Scientist: The binder covers a patch of loops and a short stretch of helix on a bacterial thioredoxin-dependent peroxiredoxin.

The target sequence is: MLNETAPPFTLDATSGEKVVLSQLLGSFVVLIFYPANDTPTCNSQLAEMSLNTQEFLKLGAFIYGVNTASLAKSGEYCTRKRLNFPILHDNGGTVAKQYKAFTSWIGLNRRTVVVVDPQGRICFYEKGKPTAEKIIKCIESHHAAL

The starting minibinder, 91 residues long, is: MSDKEEVRKLFEELREKAKKVPPTPEARKKFGKEVLKEIYKLLKKILRERGEEKKLEEEVDVFEDAIEYIAKIPPEKFLKIDEKTVEKFLQ

In silico complex, binder last:
Amino acid sequence: MLNETAPPFTLDATSGEKVVLSQLLGSFVVLIFYPANDTPTCNSQLAEMSLNTQEFLKLGAFIYGVNTASLAKSGEYCTRKRLNFPILHDNGGTVAKQYKAFTSWIGLNRRTVVVVDPQGRICFYEKGKPTAEKIIKCIESHHAAL
Amino acid sequence: MSDKEEVRKLFEELREKAKKVPPTPEARKKFGKEVLKEIYKLLKKILRERGEEKKLEEEVDVFEDAIEYIAKIPPEKFLKIDEKTVEKFLQ
Repeated sequence: MLNETAPPFTLDATSGEKVVLSQLLGSFVVLIFYPANDTPTCNSQLAEMSLNTQEFLKLGAFIYGVNTASLAKSGEYCTRKRLNFPILHDNGGTVAKQYKAFTSWIGLNRRTVVVVDPQGRICFYEKGKPTAEKIIKCIESHHAAL
Repeated sequence: MSDKEEVRKLFEELREKAKKVPPTPEARKKFGKEVLKEIYKLLKKILRERGEEKKLEEEVDVFEDAIEYIAKIPPEKFLKIDEKTVEKFLQ
């Protein structure tokens, strides 16, 4: 999906706001598609991203987790794990499917990180668990190229 | 036996096993692991015969998370892993 136009979305967030991708353009948007709340691997990935929230803020980047879980369940998870960014409720994985971040038969998100640039193009697309440093360096490089 | 019939037979077997799973976290986790392993094993066999095994490797990274997720729900509910979704994946 790298260099493609990011698929549009409107999703409700655990912060209580409605997040519309087109309204975030002009900034970077980091989307963390992850399989399930409260698994060891998801906890580790989201904790690392949460520890780096200030660095992303300095770069003008929004961060969102994306999962099929309800706002009530994901909100409880955010509070208990003290995550510094909201989780988007992607009912049925509709947005994850558009980002090729949904499993074919398991019915969970694939672990995938996507960064959308200020113009609405995908500038980072990696499956798995890229480090916050790798994501930050991508955003910094994109700033330097402007 | 067609791939569709093999999938159907596996889900019938898993459905019968689900009825016998004790209502404990340990038994539910064990059964959830068995469900994923058996489906994966069948899919691997079928896709290998087609030269498409790489299609399955893209989903292995979520298996640990899926096991932990399935262990949190009643056994009869995770047979909602849709037999038709598995069949569609093989098309």

How do they meet?

Colleague: The structures and effects on binding are all computed, so take them as plausible estimates rather than measurements. The binder's second, third and fourth helices gather mostly hydrophobic side chains around target W105, while binder E58 and D65 form salt bridges with target R110 and R111, respectively.

Scientist: Binder D82, in the fourth helix, has no lasting contact with the target. Does D82L strengthen predicted binding?

Colleague: Yes, it does. Leucine grazes target W105 and I106, and probably suits those nonpolar neighbours better than a carboxylate. Elsewhere, binder E68 gains hydrogen bonds to target T39 and T41, while binder E59 loses one to the target S104 backbone. This mutant becomes the reference, the design we build on and compare against.

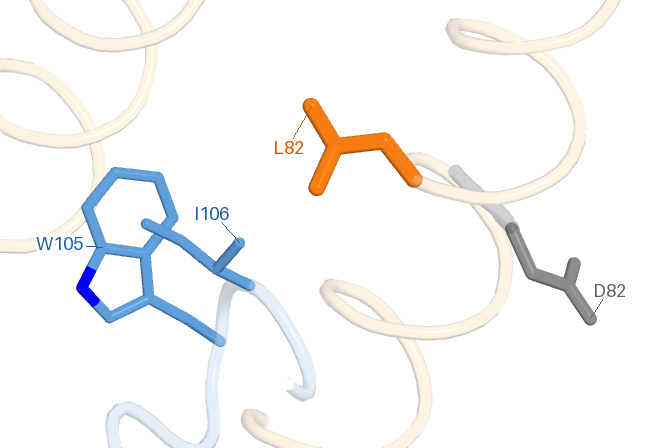
D82L beside target W105 and I106, with the old side chain gray, the new one orange and target residues blue. The close-ups each come from a single predicted structure, whose polar contacts are dashed; the text follows the consensus of the predictions, so the two can differ.

Scientist: Binder V62, in a loop, now lacks a steady partner. Should I expect V62I to leave binding intact, or change it?

Colleague: Expect it to stay intact. Isoleucine finds no partner either, so its extra carbon seems to add little. The reference stays.

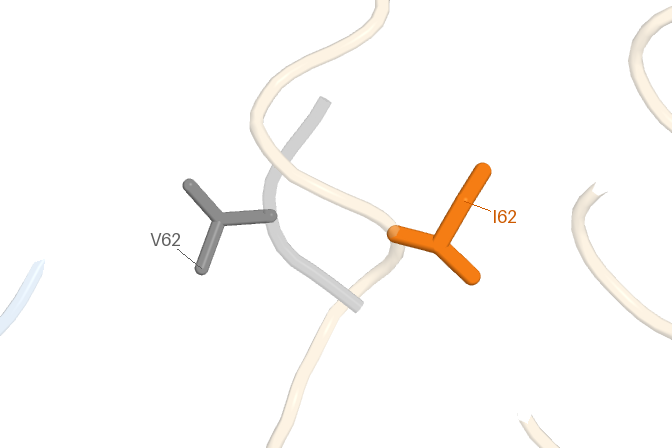
V62I, with no target residue near enough to show.

Scientist: Binder F89, in the fourth helix, rests against target S104 and W105. Would the binder bind better or worse after F89L?

Colleague: Worse, the prediction says. Leucine still meets W105 but loses S104, so in these surroundings the broad ring may fill the space better. We keep F89.

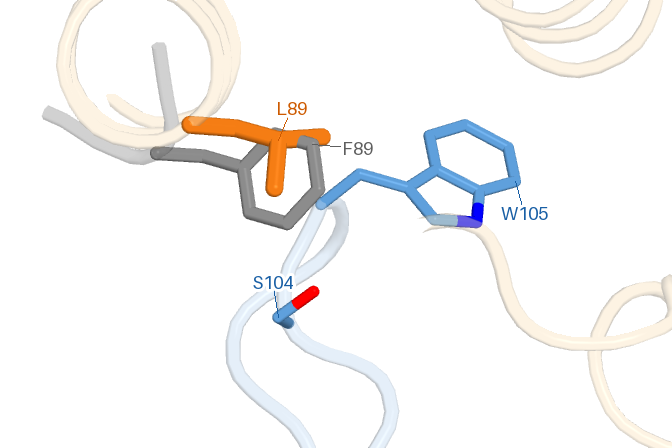
F89L beside target S104 and W105.

Scientist: Then characterise the effect of F89K, replacing that same ring.

Colleague: Unfavourable: predicted binding suffers. Lysine touches target W105 and hydrogen-bonds to S104, but that apparently doesn't repay trading a ring for a charge beside tryptophan. The reference is unchanged.

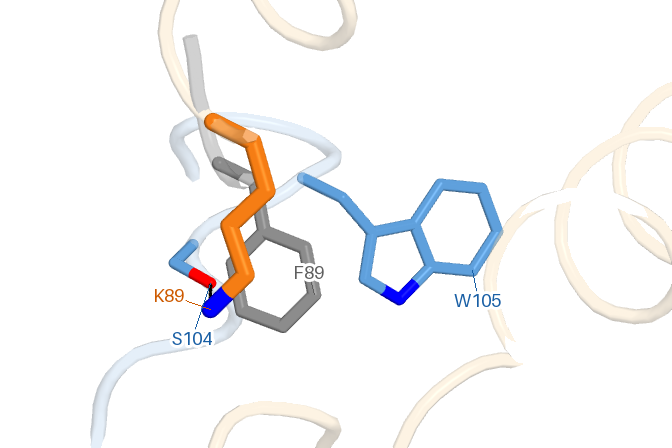
F89K beside target S104 and W105.

Scientist: Binder T85, on the same helix, touches target W105 and I106. Briefly, how does T85N change binding?

Colleague: It boosts modelled binding. Asparagine stays against W105 and hydrogen-bonds to the I106 backbone, while binder L82 and V86 settle against I106 and W105, respectively. The amide may help seat this helix on the target loop. This is the new reference.

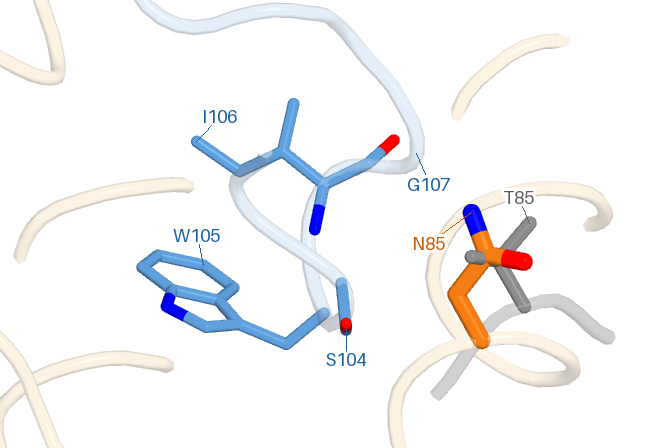
T85N along the target loop from S104 to G107.

Scientist: Binder I73 sits in a loop without a regular target contact. Tell me whether I73F raises binding.

Colleague: It doesn't; predicted binding is flat. The ring doesn't engage the target either, which probably explains why. We leave it out.

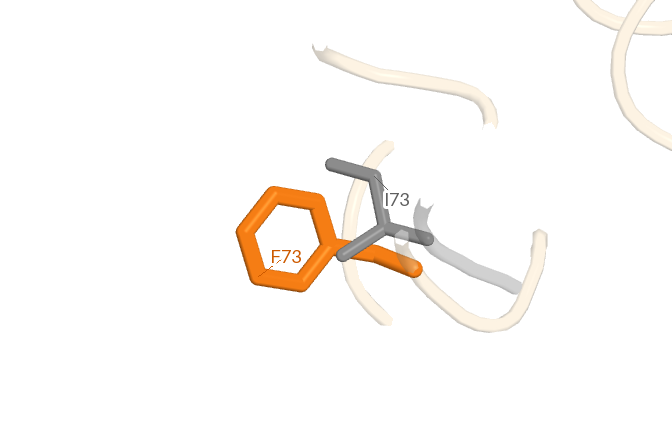
I73F, with no target residue in range.

Scientist: In the binder's second helix, L43 touches target W105. R50 in that helix and I70 in the third have no steady target partners. Does L43F/R50K/I70F strengthen binding?

Colleague: No, computed binding stays about the same. F43 retains W105, F70 reaches target I106, and K50 stays free. However, binder Y40 and L56 lose W105, and binder N85 loses its hydrogen bond. Gains and losses may cancel, and none of these mutations is carried forward.

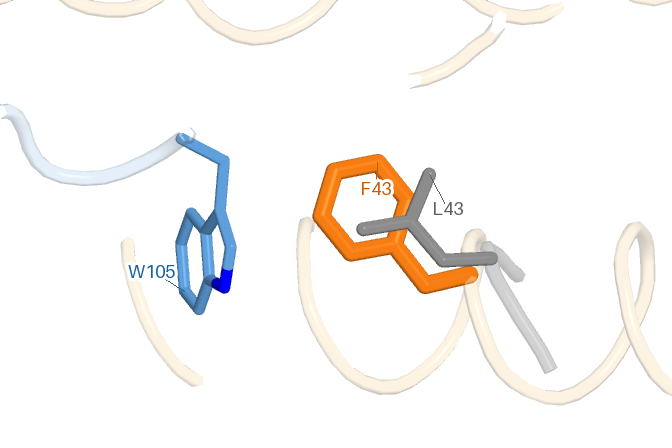
L43F beside target W105.

Scientist: Binder loop residue E57 forms salt bridges with target R110 and K127. Should I expect E57Q to change binding?

Colleague: No, it is predicted to leave it intact. Neutral glutamine loses both bridges and only skims R110, suggesting that this particular charge is dispensable. We stay with the reference.

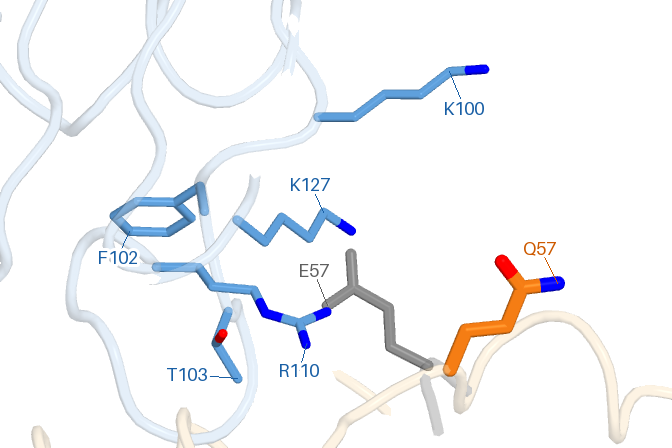
E57Q near target T103, R110 and K127.

Scientist: Binder K72, at the end of the third helix, hydrogen-bonds to the backbone of target D38. Is binding better or worse after K72P?

Colleague: Neither, it is expected to be similar. Proline makes no lasting contact, so that bond probably contributes little, and a helix end may tolerate proline. K72 remains.

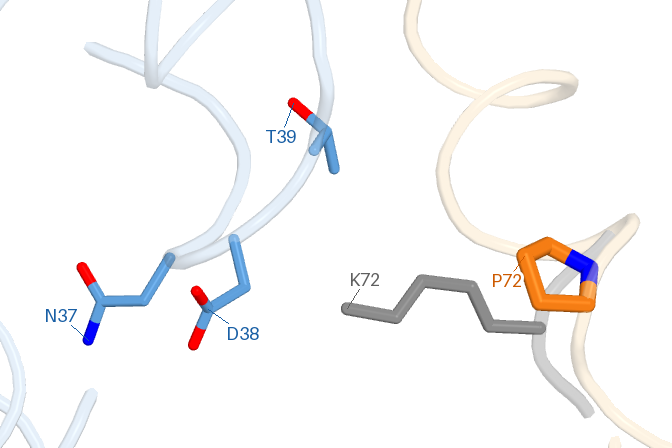
K72P near target N37, D38 and T39.

Scientist: Neither E59 in the binder's loop nor I70 in its third helix holds a target contact. How would you characterise E59T/I70F?

Colleague: Favourable: predicted binding improves. T59 lies against target T103 and W105, and F70 against I106. Binder V62 also shifts from T103 to target I106 and L108. Fuller nonpolar cover of this loop is a plausible reason, though neither mutation appears alone, so neither gets sole credit. Both enter the reference.

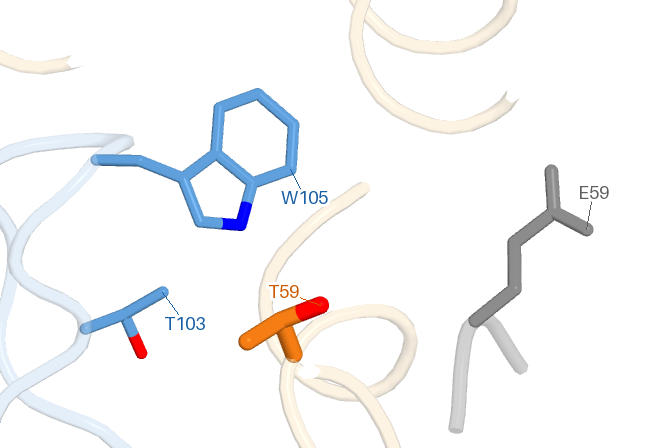
E59T beside target T103 and W105.

Scientist: Binder V62 now touches target I106, L108 and R110, while K4 and E6 in the binder's first helix are outside the interface. What does K4E/E6K/V62I do?

Colleague: It leaves modelled binding as is. The swapped charges stay uninvolved, and I62 keeps I106 while trading its other partners for target P35 and T103. That looks like an even exchange, and the reference stands.

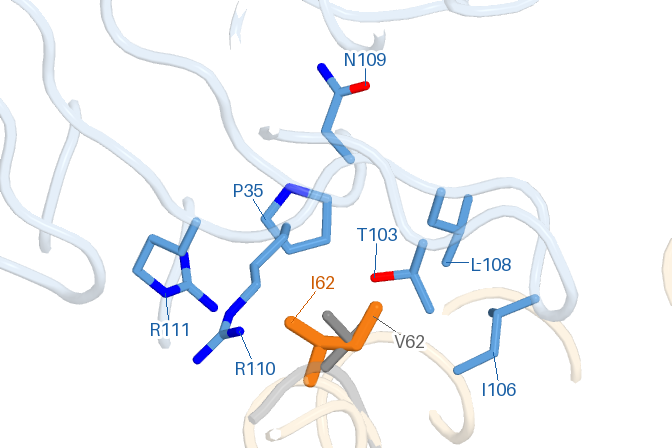
V62I among target P35, T103, I106, L108 and R110.

Scientist: Binder D65, in the third helix, nestles against target P35 and T39, hydrogen-bonds to T39 and pairs with R111. Say whether D65K raises binding.

Colleague: It doesn't; it lowers predicted binding sharply. The mutant can't be placed reliably on the target, so its contacts are unknown. A positive charge facing R111 presumably turns attraction into repulsion. We keep D65.

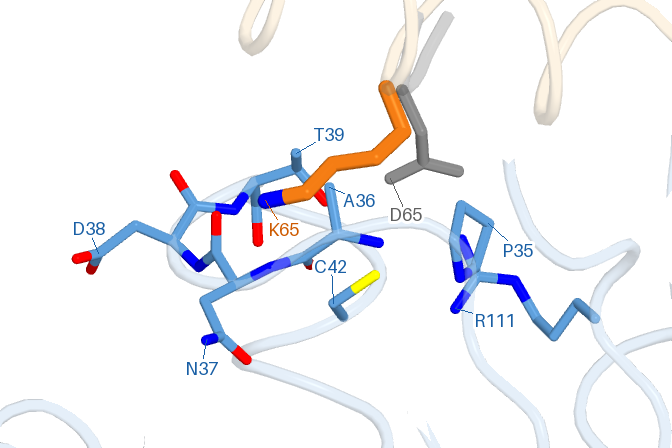
D65K overlaid on the reference pose, near target P35, T39 and R111.

Scientist: Binder loop residue E58 forms salt bridges with target R110 and K127, and binder N85 now just rests on target W105. Does E58K/N85E strengthen binding?

Colleague: No, it is predicted to get far weaker. K58 loses both bridges and hardly reaches R110. E85 lies along target W105, I106 and G107, while binder V62 and F63 lose I106. Lysine facing positive residues and glutamate against a nonpolar loop could both be costly, but their shares can't be separated. Neither is kept.

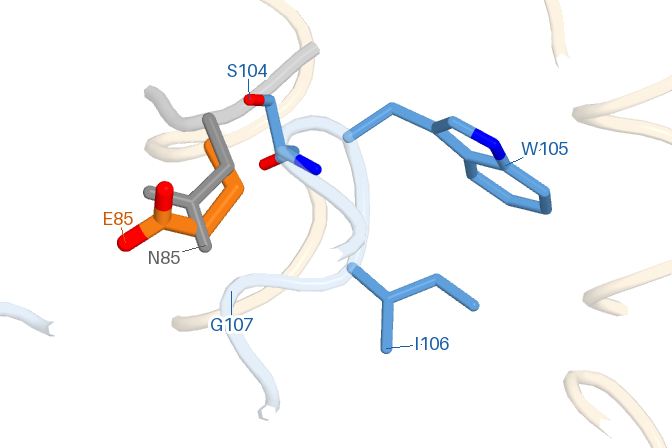
N85E along target S104 to G107.

Scientist: Binder T59 touches target T103 and W105, and binder K72 now only brushes target N37 and D38. Would T59F/K72H bind better or worse?

Colleague: Worse, by the prediction. Neither new residue holds a contact, and the bridges to target R110 and K127 pass from binder E58 to E57. Phenylalanine may be too bulky for threonine's place, although histidine could contribute too. The reference holds.

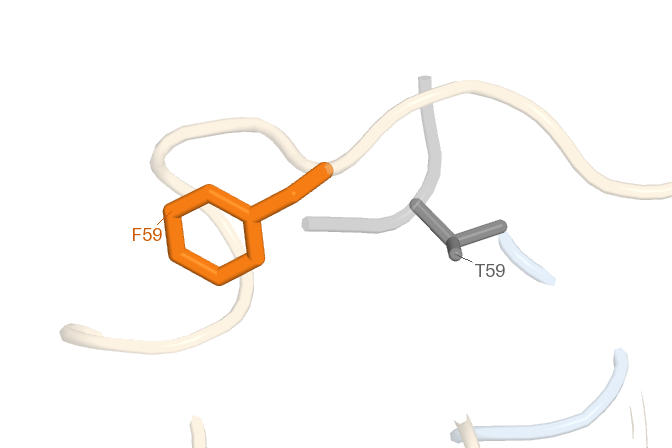
T59F, with no target residue close enough to appear.

Scientist: Go back to binder E58, paired with target R110 and K127, and binder D65, bonded to target T39 and R111. Characterise E58Q/D65W.

Colleague: Very unfavourable: computed binding suffers greatly. Q58 only grazes target T103 and R110. W65 leans on target P35, T41 and R111, but without aspartate's hydrogen bond or salt bridge. Bulk apparently can't make up for removing both acids, and the mutant is dropped.

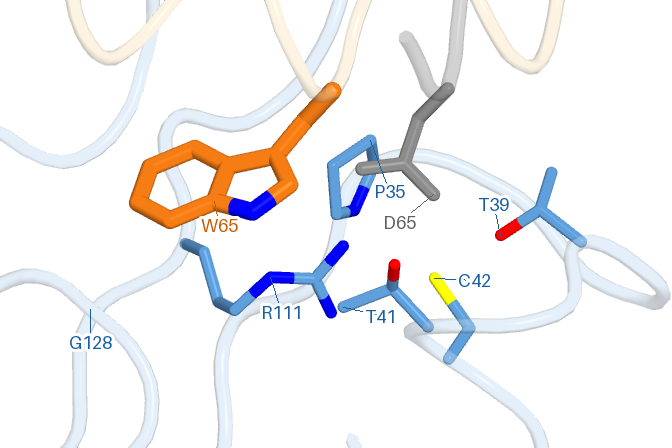
D65W among target P35, T39, T41 and R111.

Scientist: Binder D61, in the loop, has no steady partner. Should I expect D61E to preserve binding or change it?

Colleague: Preserve it, according to the prediction. The longer acid forms a salt bridge with target R110, but binder V62 trades target L108 and R110 for T103, perhaps offsetting the gain. D61 stays.

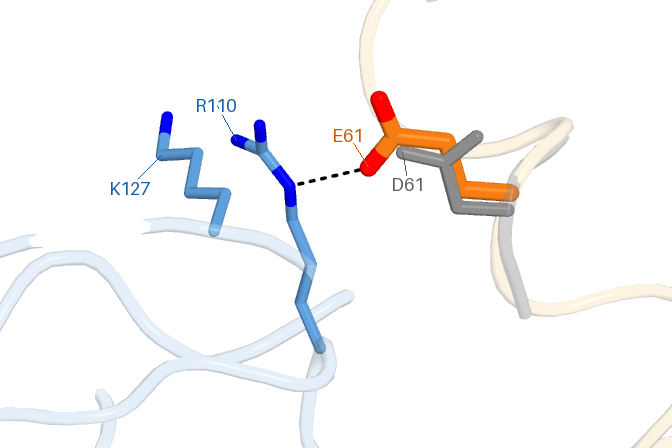
D61E near target R110 and K127.

Scientist: Binder Y40, F63 and F89, from the second, third and fourth helices, all touch target W105, and F63 also meets I106. How does Y40F/F63L/F89L change binding?

Colleague: It boosts predicted binding, and becomes the reference. F40 keeps W105, L89 only brushes it, and L63 has no lasting contact. Binder E57 gains hydrogen bonds to target S104, but it also does so with F89L alone, which fares worse. The contacts therefore don't explain the gain; perhaps the smaller side chains fit better in combination.

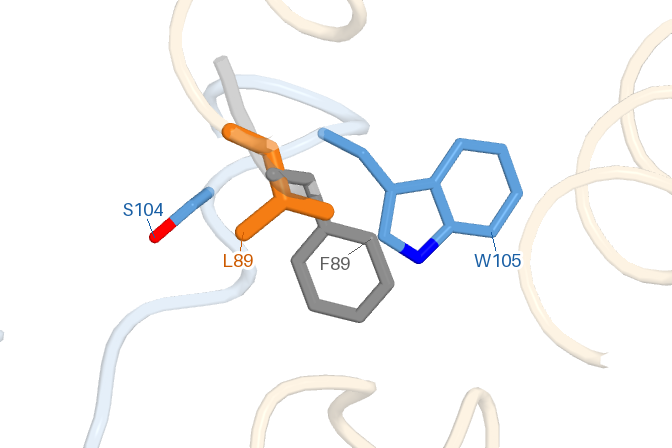
F89L, within the triple mutant, beside target S104 and W105.

Scientist: Which design is best overall?

Colleague: That one, carrying Y40F/E59T/F63L/I70F/D82L/T85N/F89L. It is predicted to bind far better than the start, with a confidently modelled interface.

Its sequence is: MSDKEEVRKLFEELREKAKKVPPTPEARKKFGKEVLKEIFKLLKKILRERGEEKKLEETVDVLEDAIEYFAKIPPEKFLKILEKNVEKLLQ

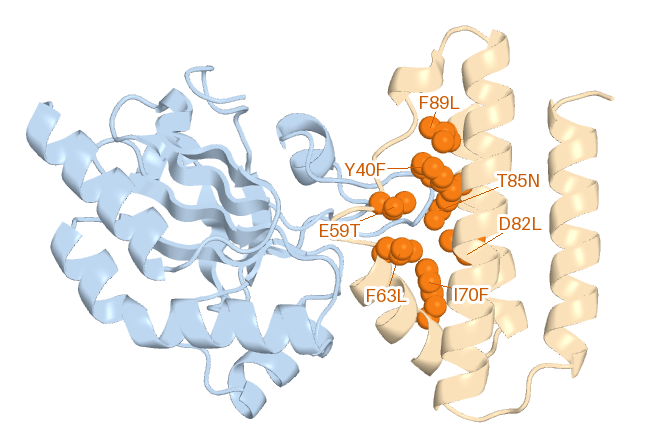
The final complex, with the target pale blue, the binder pale orange and side chains that differ from the start as orange spheres.

Scientist: So what does this target want from a binder?

Colleague: The predictions favour a largely hydrophobic cradle for its exposed loop. Binder L36, I39, F40, L43 and L56 surround target W105, joined by the compact, uncharged T59 and N85, while binder V62, F70 and L82 cover target I106.

They also favour acids facing the target's arginines, most clearly aspartate at binder position 65, which engages target T39 and R111. Glutamate at binder 58 looks worth keeping, though it only changes alongside other mutations and its bridges are absent from the final model. There, that binder loop holds on through hydrogen bonds, from E57 to target S104 and from the V60 and D61 backbones to target R110 and R111.

On the binder, the predictions argue against lysine at 65 or 89 and, less certainly, against lysine at 58, glutamate at 85 and large rings at 59 or 65. They also favour judging mutations in context, since F89L is a setback alone yet belongs to the best design.